Biochemist: The target is a histidine triad nucleotide-binding protein from Candidatus Terrybacteria.

Target sequence: MACLFCRIARKETDTEIIAEVSEAVAFRDIQPKAPIHILIVPRRHLSSLADTTARDRELLGTLLDFSREVAASLGLQDRGYKVAINVGRGGGQVIEHLHLHLLGGWQQGPGTLDV

Starting nanobody, numbered sequentially along the chain: DVQLVESGGGLVNPGGSLRLSCAASGRTISKYSMGWFRQAPGKEREFVVAISRSGHTLDAVSLEGRFTISRDNAKNTVYLQINSLRPEDTAVYYCASGKDVIIRRDNPEEYYDYWGQGTLVTVSS

In silico complex, binder last:
Amino acid sequence: MACLFCRIARKETDTEIIAEVSEAVAFRDIQPKAPIHILIVPRRHLSSLADTTARDRELLGTLLDFSREVAASLGLQDRGYKVAINVGRGGGQVIEHLHLHLLGGWQQGPGTLDV
Amino acid sequence: DVQLVESGGGLVNPGGSLRLSCAASGRTISKYSMGWFRQAPGKEREFVVAISRSGHTLDAVSLEGRFTISRDNAKNTVYLQINSLRPEDTAVYYCASGKDVIIRRDNPEEYYDYWGQGTLVTVSS
């Protein structure tokens, strides 16, 4: 269909999926804003965090757990990392499919970071 | 020395169920991802199901949810529950331990560092 992130999650693109679970996939941002910049994306299409309901609670928890696992796999557990969600145009969301930004790998921390 | 030993294979009737076990020694499996793969006669080894360190799972969509992985950390053992068995499920089933905490289904020789010797499941027709 037309949603890029849906297509990526279905492996309909050439994007390398670096980790996945039944509910979600992880892949590198093509324009990274940190030495490590991973997108955590649910397979189910939700336009934004603002469009979730109480029925999505378990999915949201899974996305955070999955982010933690991906961060550990990338060596970020002790150094630390940032997880960010842009919500709506005013929050900087460009792709209308819920996604988390996992950012890290700075030697001196993030400084001023706009994701 | 890390060892993975599969058991529970055998001859079963179509429509039946079977539970395979993979007992691990030399590695605490709760710290790693674990997976099940299978190889049917004349075919390449294929991904069946896996579990991440945190307990999240991934299964092959083509298997229609008939295969479930679970883990008993106290026994250092993973299980594969196979339901609604079909003749095409006949294969040698392998347990594998990941290098990492996340699930990888592709290029398994690159991402899984320990493998069992396999247990044969035969589904009669």

Structural biologist: All the structures and binding effects we discuss are computed, and none is measured.

Biochemist: The first step is R104G. Binder Arg104, in CDR3, lies against target Ile18 and hydrogen-bonds to its backbone. Is this version a better binder than the starting design?

Structural biologist: No, it's predicted to be a far poorer binder, with no reliable placement on the target. Glycine has no side chain to reach that strand, and it may also loosen the loop.

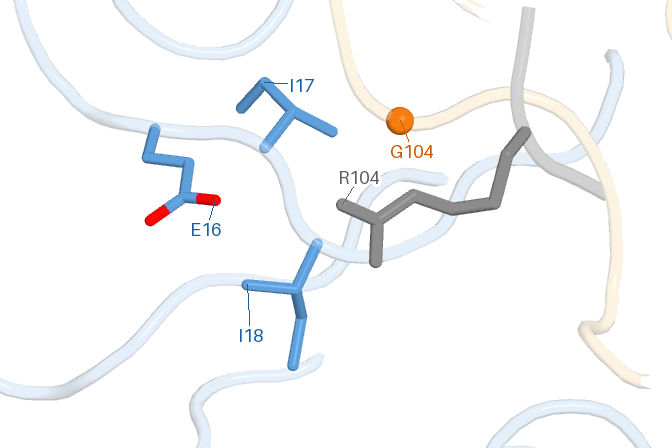
R104G overlaid on the earlier pose near target Glu16, Ile17 and Ile18, with the old side chain gray, the new residue orange and target residues blue. Each close-up shows one of several predicted models, with close polar atoms joined by dashes; some don't hold up in repeat predictions, and the text doesn't count them.

Biochemist: Binder His56, in CDR2, rests against target Val21, Thr62 and Asp65. Does H56N reduce the hold on the target?

Structural biologist: Yes, the predicted hold drops sharply, and the binding position becomes uncertain. The ring spans a strand and a helix of the target, and the smaller asparagine probably cannot fill that space.

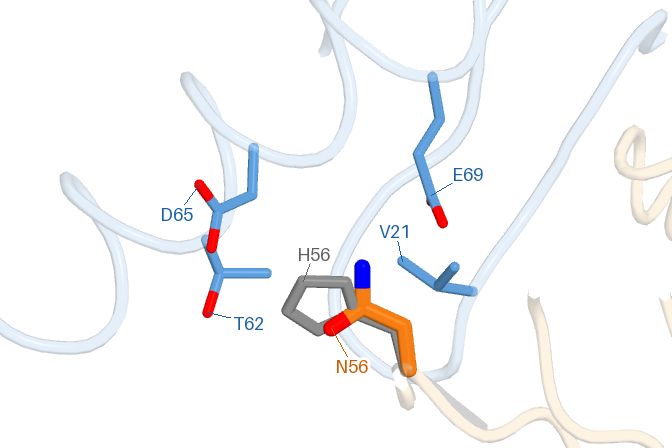
H56N laid onto the earlier pose, with target Val21, Thr62, Asp65 and Glu69.

Biochemist: Binder Ser54, also in CDR2, sits against Glu69 on the target's helix, hydrogen-bonding through both backbone and side chain. How would S54H change engagement?

Structural biologist: It greatly weakens predicted engagement, and no convincing complex forms. With the backbone so close to the helix, there may be no room for a ring.

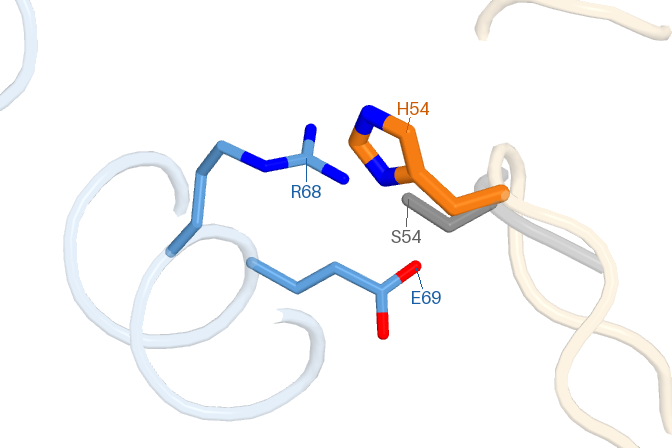
S54H laid onto the earlier pose, beside target Arg68 and Glu69.

Biochemist: In CDR3, binder Asp100 touches target Ser73. Does D100Q make a better binder?

Structural biologist: No, a much poorer one in the prediction, with no dependable pose. That modest contact doesn't explain so large a loss. Aspartate might help shape the loop, but that is a guess.

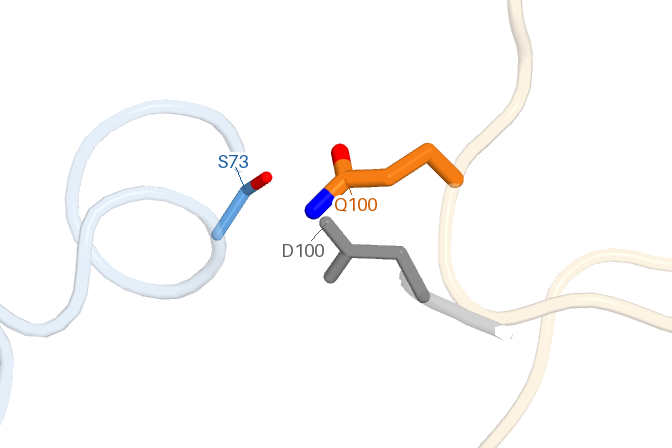
D100Q superimposed on the earlier pose, near target Ser73.

Biochemist: Back to binder Ser54 and its hydrogen bonds to target Glu69. Does S54R loosen the hold?

Structural biologist: Yes, the modelled hold is far weaker, and the binder finds no clear position. Arginine could in principle pair with glutamate, but its bulk probably matters more, as with histidine. Target Arg68 nearby could also repel it.

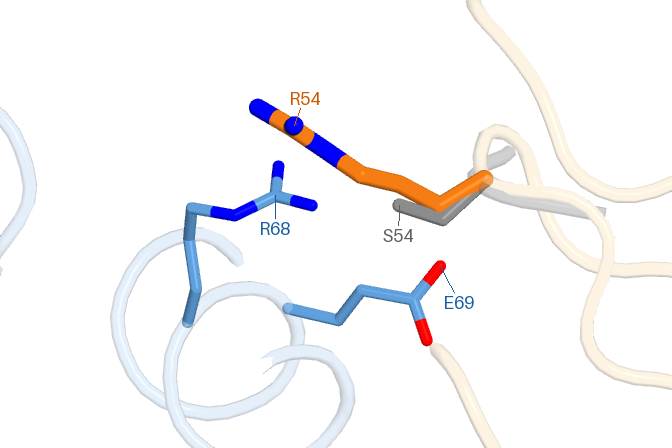
S54R superimposed on the earlier pose, beside target Arg68 and Glu69.

Biochemist: Binder Ile103, in CDR3, only grazes target Ala19, Glu20 and Val21. What does I103R do to engagement?

Structural biologist: Predicted engagement falls steeply, leaving no trustworthy pose. Such light contacts don't account for that. The isoleucine may support its own loop, or a long, charged side chain may fit badly against the strand.

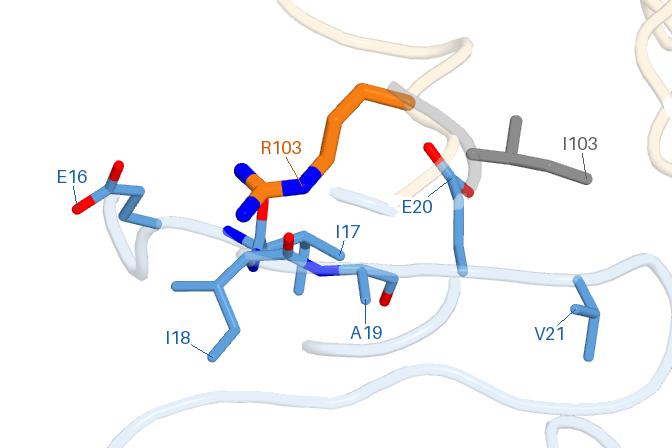
I103R overlaid on the earlier pose, along target residues Glu16 to Val21.

Biochemist: Binder Arg53, in CDR2, sits near target Arg68, another positive charge. Is the R53E version a better binder?

Structural biologist: Yes, it's predicted to be better, and it becomes the best design so far. Glu53 forms a salt bridge with Arg68. Turning repulsion into attraction likely outweighs having target Glu69 close by. Elsewhere, binder Ser54 gains a hydrogen bond to target Asp65, while binder Asp100 loses touch with target Ser73.

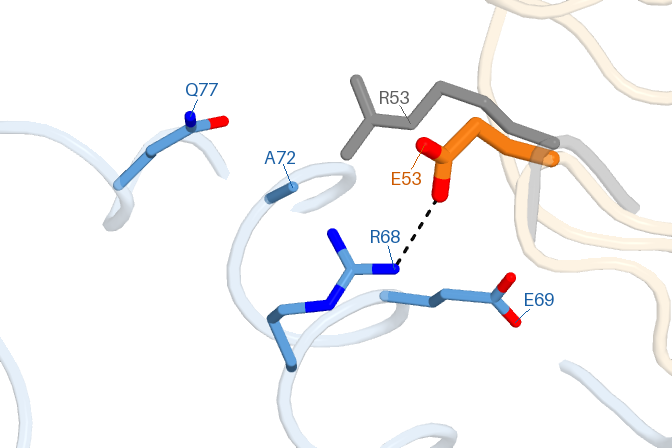
R53E with target Arg68, Glu69, Ala72 and Gln77.

Biochemist: With Glu53 carried forward, binder Ser54 hydrogen-bonds to target Asp65 and Glu69. Does S54F reduce the hold?

Structural biologist: Yes, the computed hold is greatly reduced, with no well-defined complex. Phenylalanine brings a big nonpolar ring to a charged surface. Polar, charged and hydrophobic replacements have now all fared badly here, which points to size as the shared problem.

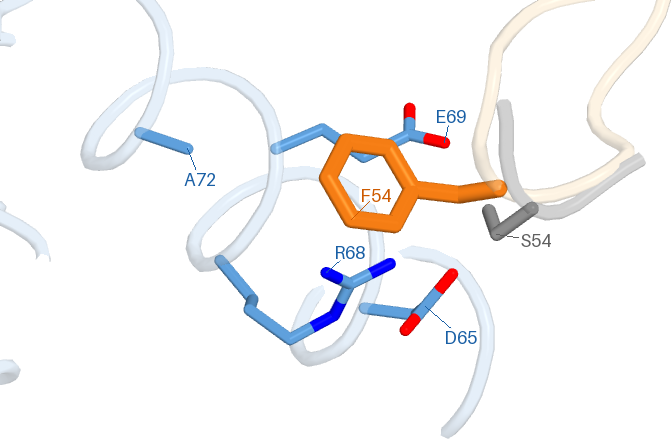
S54F laid onto the earlier pose, among target Asp65, Arg68, Glu69 and Ala72.

Biochemist: Binder Ile102, in CDR3, nestles against target Ala19, Glu69, Val70 and Ser73. How would I102R change engagement?

Structural biologist: It severely weakens predicted engagement, and the pose is no longer reliable. Isoleucine suits this partly nonpolar patch between strand and helix. Arginine would probably force a charge in where water cannot easily reach it.

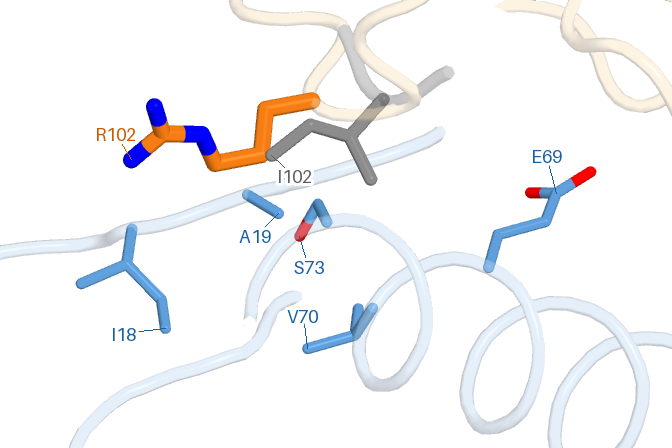
I102R with target Ile18, Ala19, Glu69, Val70 and Ser73.

Biochemist: Binder Glu53 pairs with target Arg68 but lies near target Glu69. Does E53L give a better binder than the best design so far?

Structural biologist: No, it's predicted to be far poorer, with no convincing placement. Leucine avoids the repulsion from Glu69 but cannot make the salt bridge. The attraction to Arg68 seems to be valuable in itself.

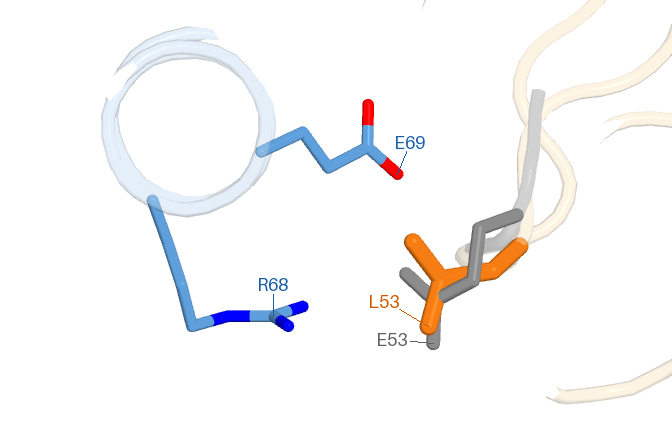
E53L beside target Arg68 and Glu69.

Biochemist: Next is S54G, replacing the binder serine that hydrogen-bonds to target Asp65 and Glu69. Does it reduce the hold?

Structural biologist: No, the predicted hold becomes firmer, and this is now the best design so far. Gly54 gives up the side-chain hydrogen bonds but keeps the backbone one to Glu69. Glycine may let the loop settle against the helix with less strain, which fits the losses with bulky residues.

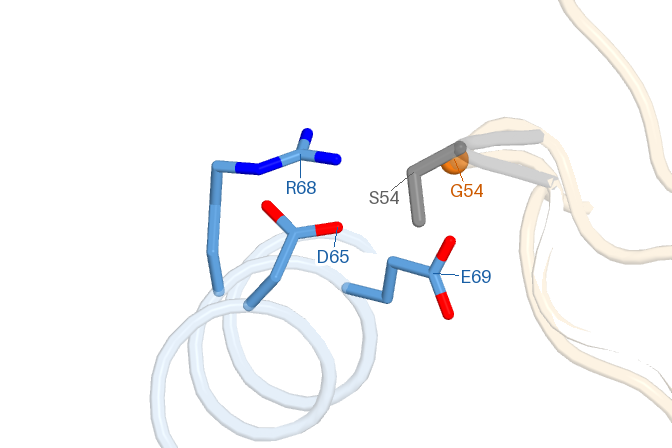
S54G with target Asp65, Arg68 and Glu69.

Biochemist: We now carry Glu53 and Gly54. Binder Asp106, in CDR3, forms a salt bridge with Lys11 in a target loop. How would D106N affect engagement?

Structural biologist: It leaves predicted engagement about the same, so we keep aspartate. Asn106 makes no lasting contact with the target. The bridge apparently contributes little, perhaps because water competes for both charges.

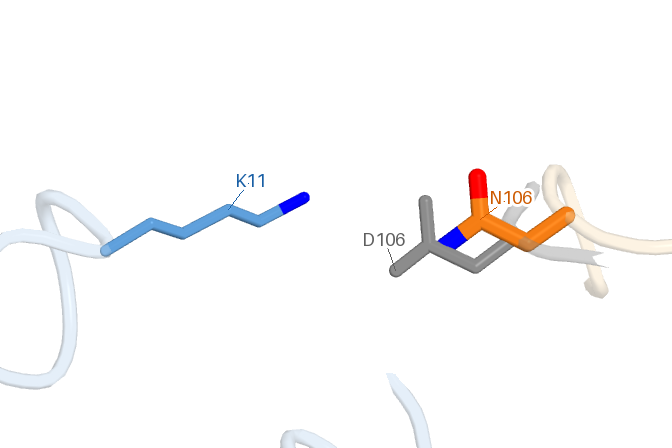
D106N near target Lys11.

Biochemist: And D106E, lengthening the binder side chain that pairs with target Lys11? Is that a better binder?

Structural biologist: No, the two are predicted to be roughly on par, and Asp106 stays. Glutamate keeps the bridge to Lys11. Neither extra length nor loss of charge matters much, so this position looks tolerant.

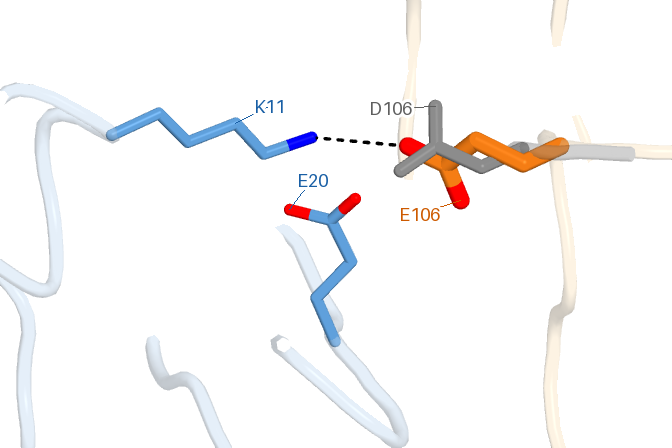
D106E with target Lys11 and Glu20.

Biochemist: E53D shortens the binder side chain that bridges to target Arg68, near Glu69. Does that reduce the hold?

Structural biologist: Yes, the modelled hold is reduced, though less drastically than with leucine, and Glu53 stays. Asp53 still pairs with Arg68 and still sits near Glu69, so the contacts alone don't explain the loss. Glutamate's longer reach may allow better geometry.

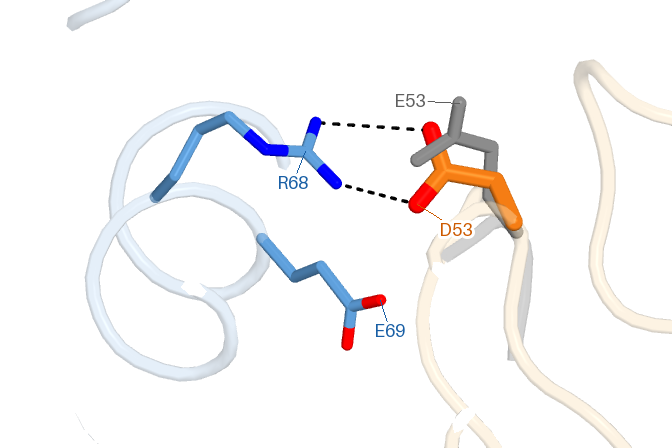
E53D beside target Arg68 and Glu69.

Biochemist: Binder Leu58, in CDR2, lies against Glu20 and Val21 on the target's strand. What does L58F do to engagement?

Structural biologist: It weakens predicted engagement a great deal, and the binder's position becomes doubtful. Both residues are hydrophobic, so shape is the likely issue. A broad, rigid ring may not fit where branched leucine does.

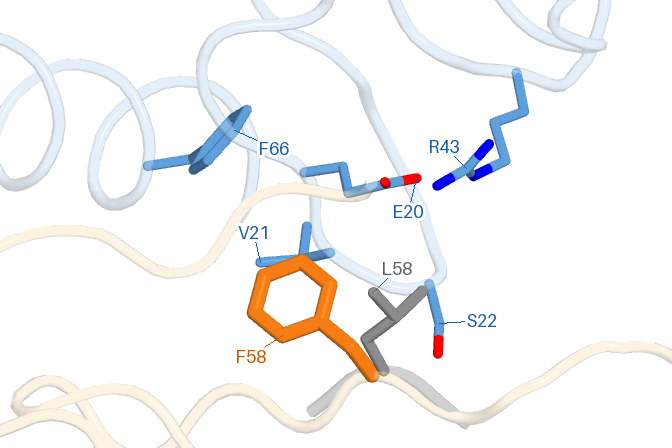
L58F overlaid on the earlier pose, with target Glu20, Val21, Ser22, Arg43 and Phe66.

Biochemist: Back to binder Ile102, against target Ala19, Glu69, Val70 and Ser73. Is the I102N version a better binder?

Structural biologist: No, it's expected to be far poorer, and no dependable pose emerges. Asparagine is close to isoleucine in size, so bulk is an unlikely cause. Together with the arginine swap, this suggests that the patch needs a nonpolar partner.

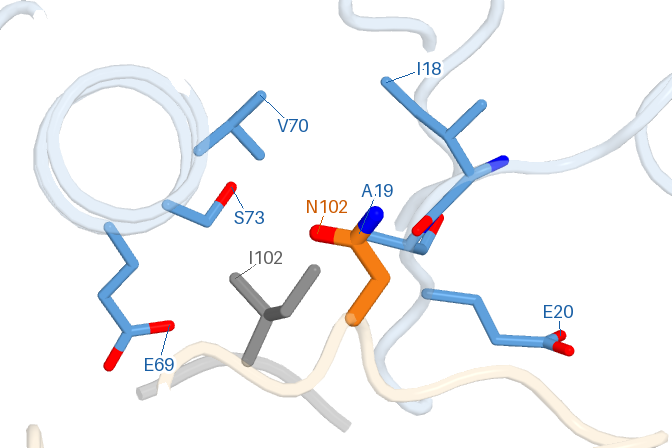
I102N overlaid on the earlier pose, with target Ala19, Glu69, Val70 and Ser73 among the surrounding residues.

Biochemist: In the best design so far, binder His56 touches target Val21, Thr62 and Asp65, and also hydrogen-bonds to Asp65. Does H56S reduce the hold?

Structural biologist: Yes, the predicted hold is much weaker. Ser56 keeps only the contact with Val21. It is probably too short to reach across to Thr62 and Asp65 on the helix.

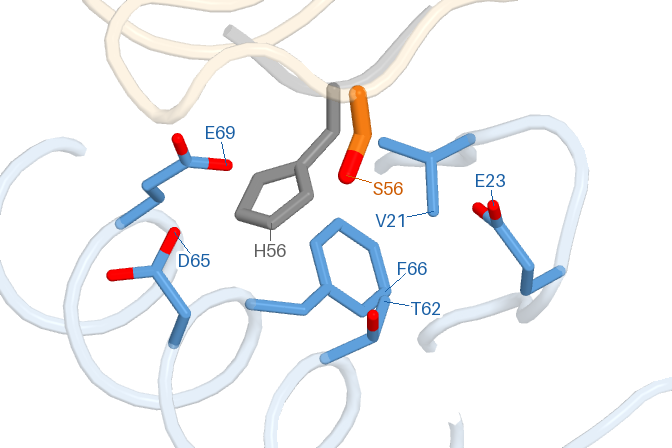
H56S with nearby target residues, including Val21, Thr62 and Asp65.

Biochemist: What about H56N with Glu53 and Gly54 in place? It replaces that same binder ring against target Val21, Thr62 and Asp65. How does engagement change?

Structural biologist: Predicted engagement again weakens greatly. This time there is a defined pose, in which Asn56 touches Val21 and hydrogen-bonds to target Glu69, but loses Thr62 and Asp65. The new bond apparently cannot replace the ring's packing and its bond to Asp65.

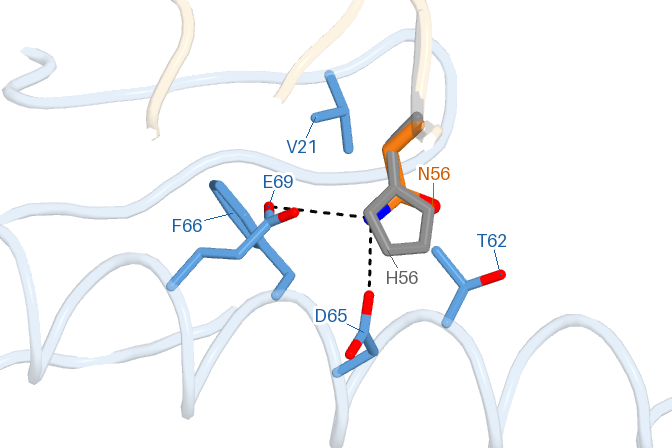
H56N with target Val21, Thr62, Asp65, Phe66 and Glu69.

Biochemist: Which design comes out best overall?

Structural biologist: The one carrying R53E+S54G. It is predicted to bind far better than the starting design, and its modelled interface is well defined.

Final sequence: DVQLVESGGGLVNPGGSLRLSCAASGRTISKYSMGWFRQAPGKEREFVVAISEGGHTLDAVSLEGRFTISRDNAKNTVYLQINSLRPEDTAVYYCASGKDVIIRRDNPEEYYDYWGQGTLVTVSS

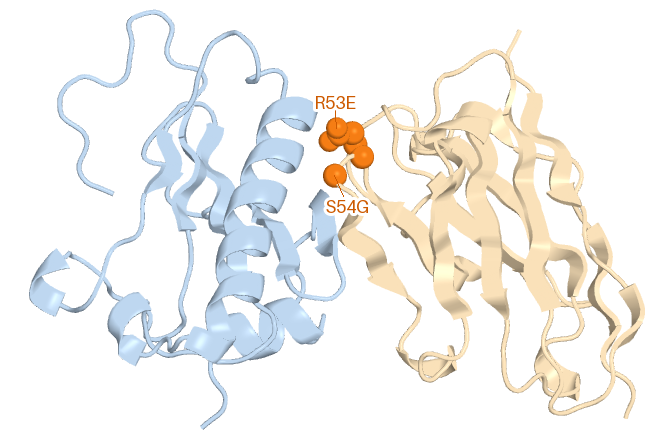
The whole final complex, with the target pale blue, the binder pale orange and the changed positions 53 and 54 as orange spheres.

Biochemist: So what does this target want from a binder?

Structural biologist: The predictions favor a close fit across the strand from Ile18 to Val21 and the helix from Thr62 to Ser73. In the binder's CDR2, they favor an acid at 53 to meet target Arg68, with glutamate ahead of aspartate. They prefer glycine at 54, its backbone bonded to target Glu69, histidine at 56 to span strand and helix, and leucine at 58 against the strand. Binder Ser52 and Thr57 hydrogen-bond to target Glu69 and Ser22 respectively, though no swap tests them.

In CDR3, they favor nonpolar isoleucine at 102 and arginine at 104, which in the final model bonds to the backbone of target Ile18 and pairs with target Glu16. Binder Asp100 and Ile103 seem worth keeping despite their modest contacts, while position 106 accepts aspartate, glutamate or asparagine.

The predictions argue against a positive or nonpolar side chain at 53, bulk at 54, a smaller residue at 56, phenylalanine at 58, polar or charged residues at 102, and removing the side chain at 104.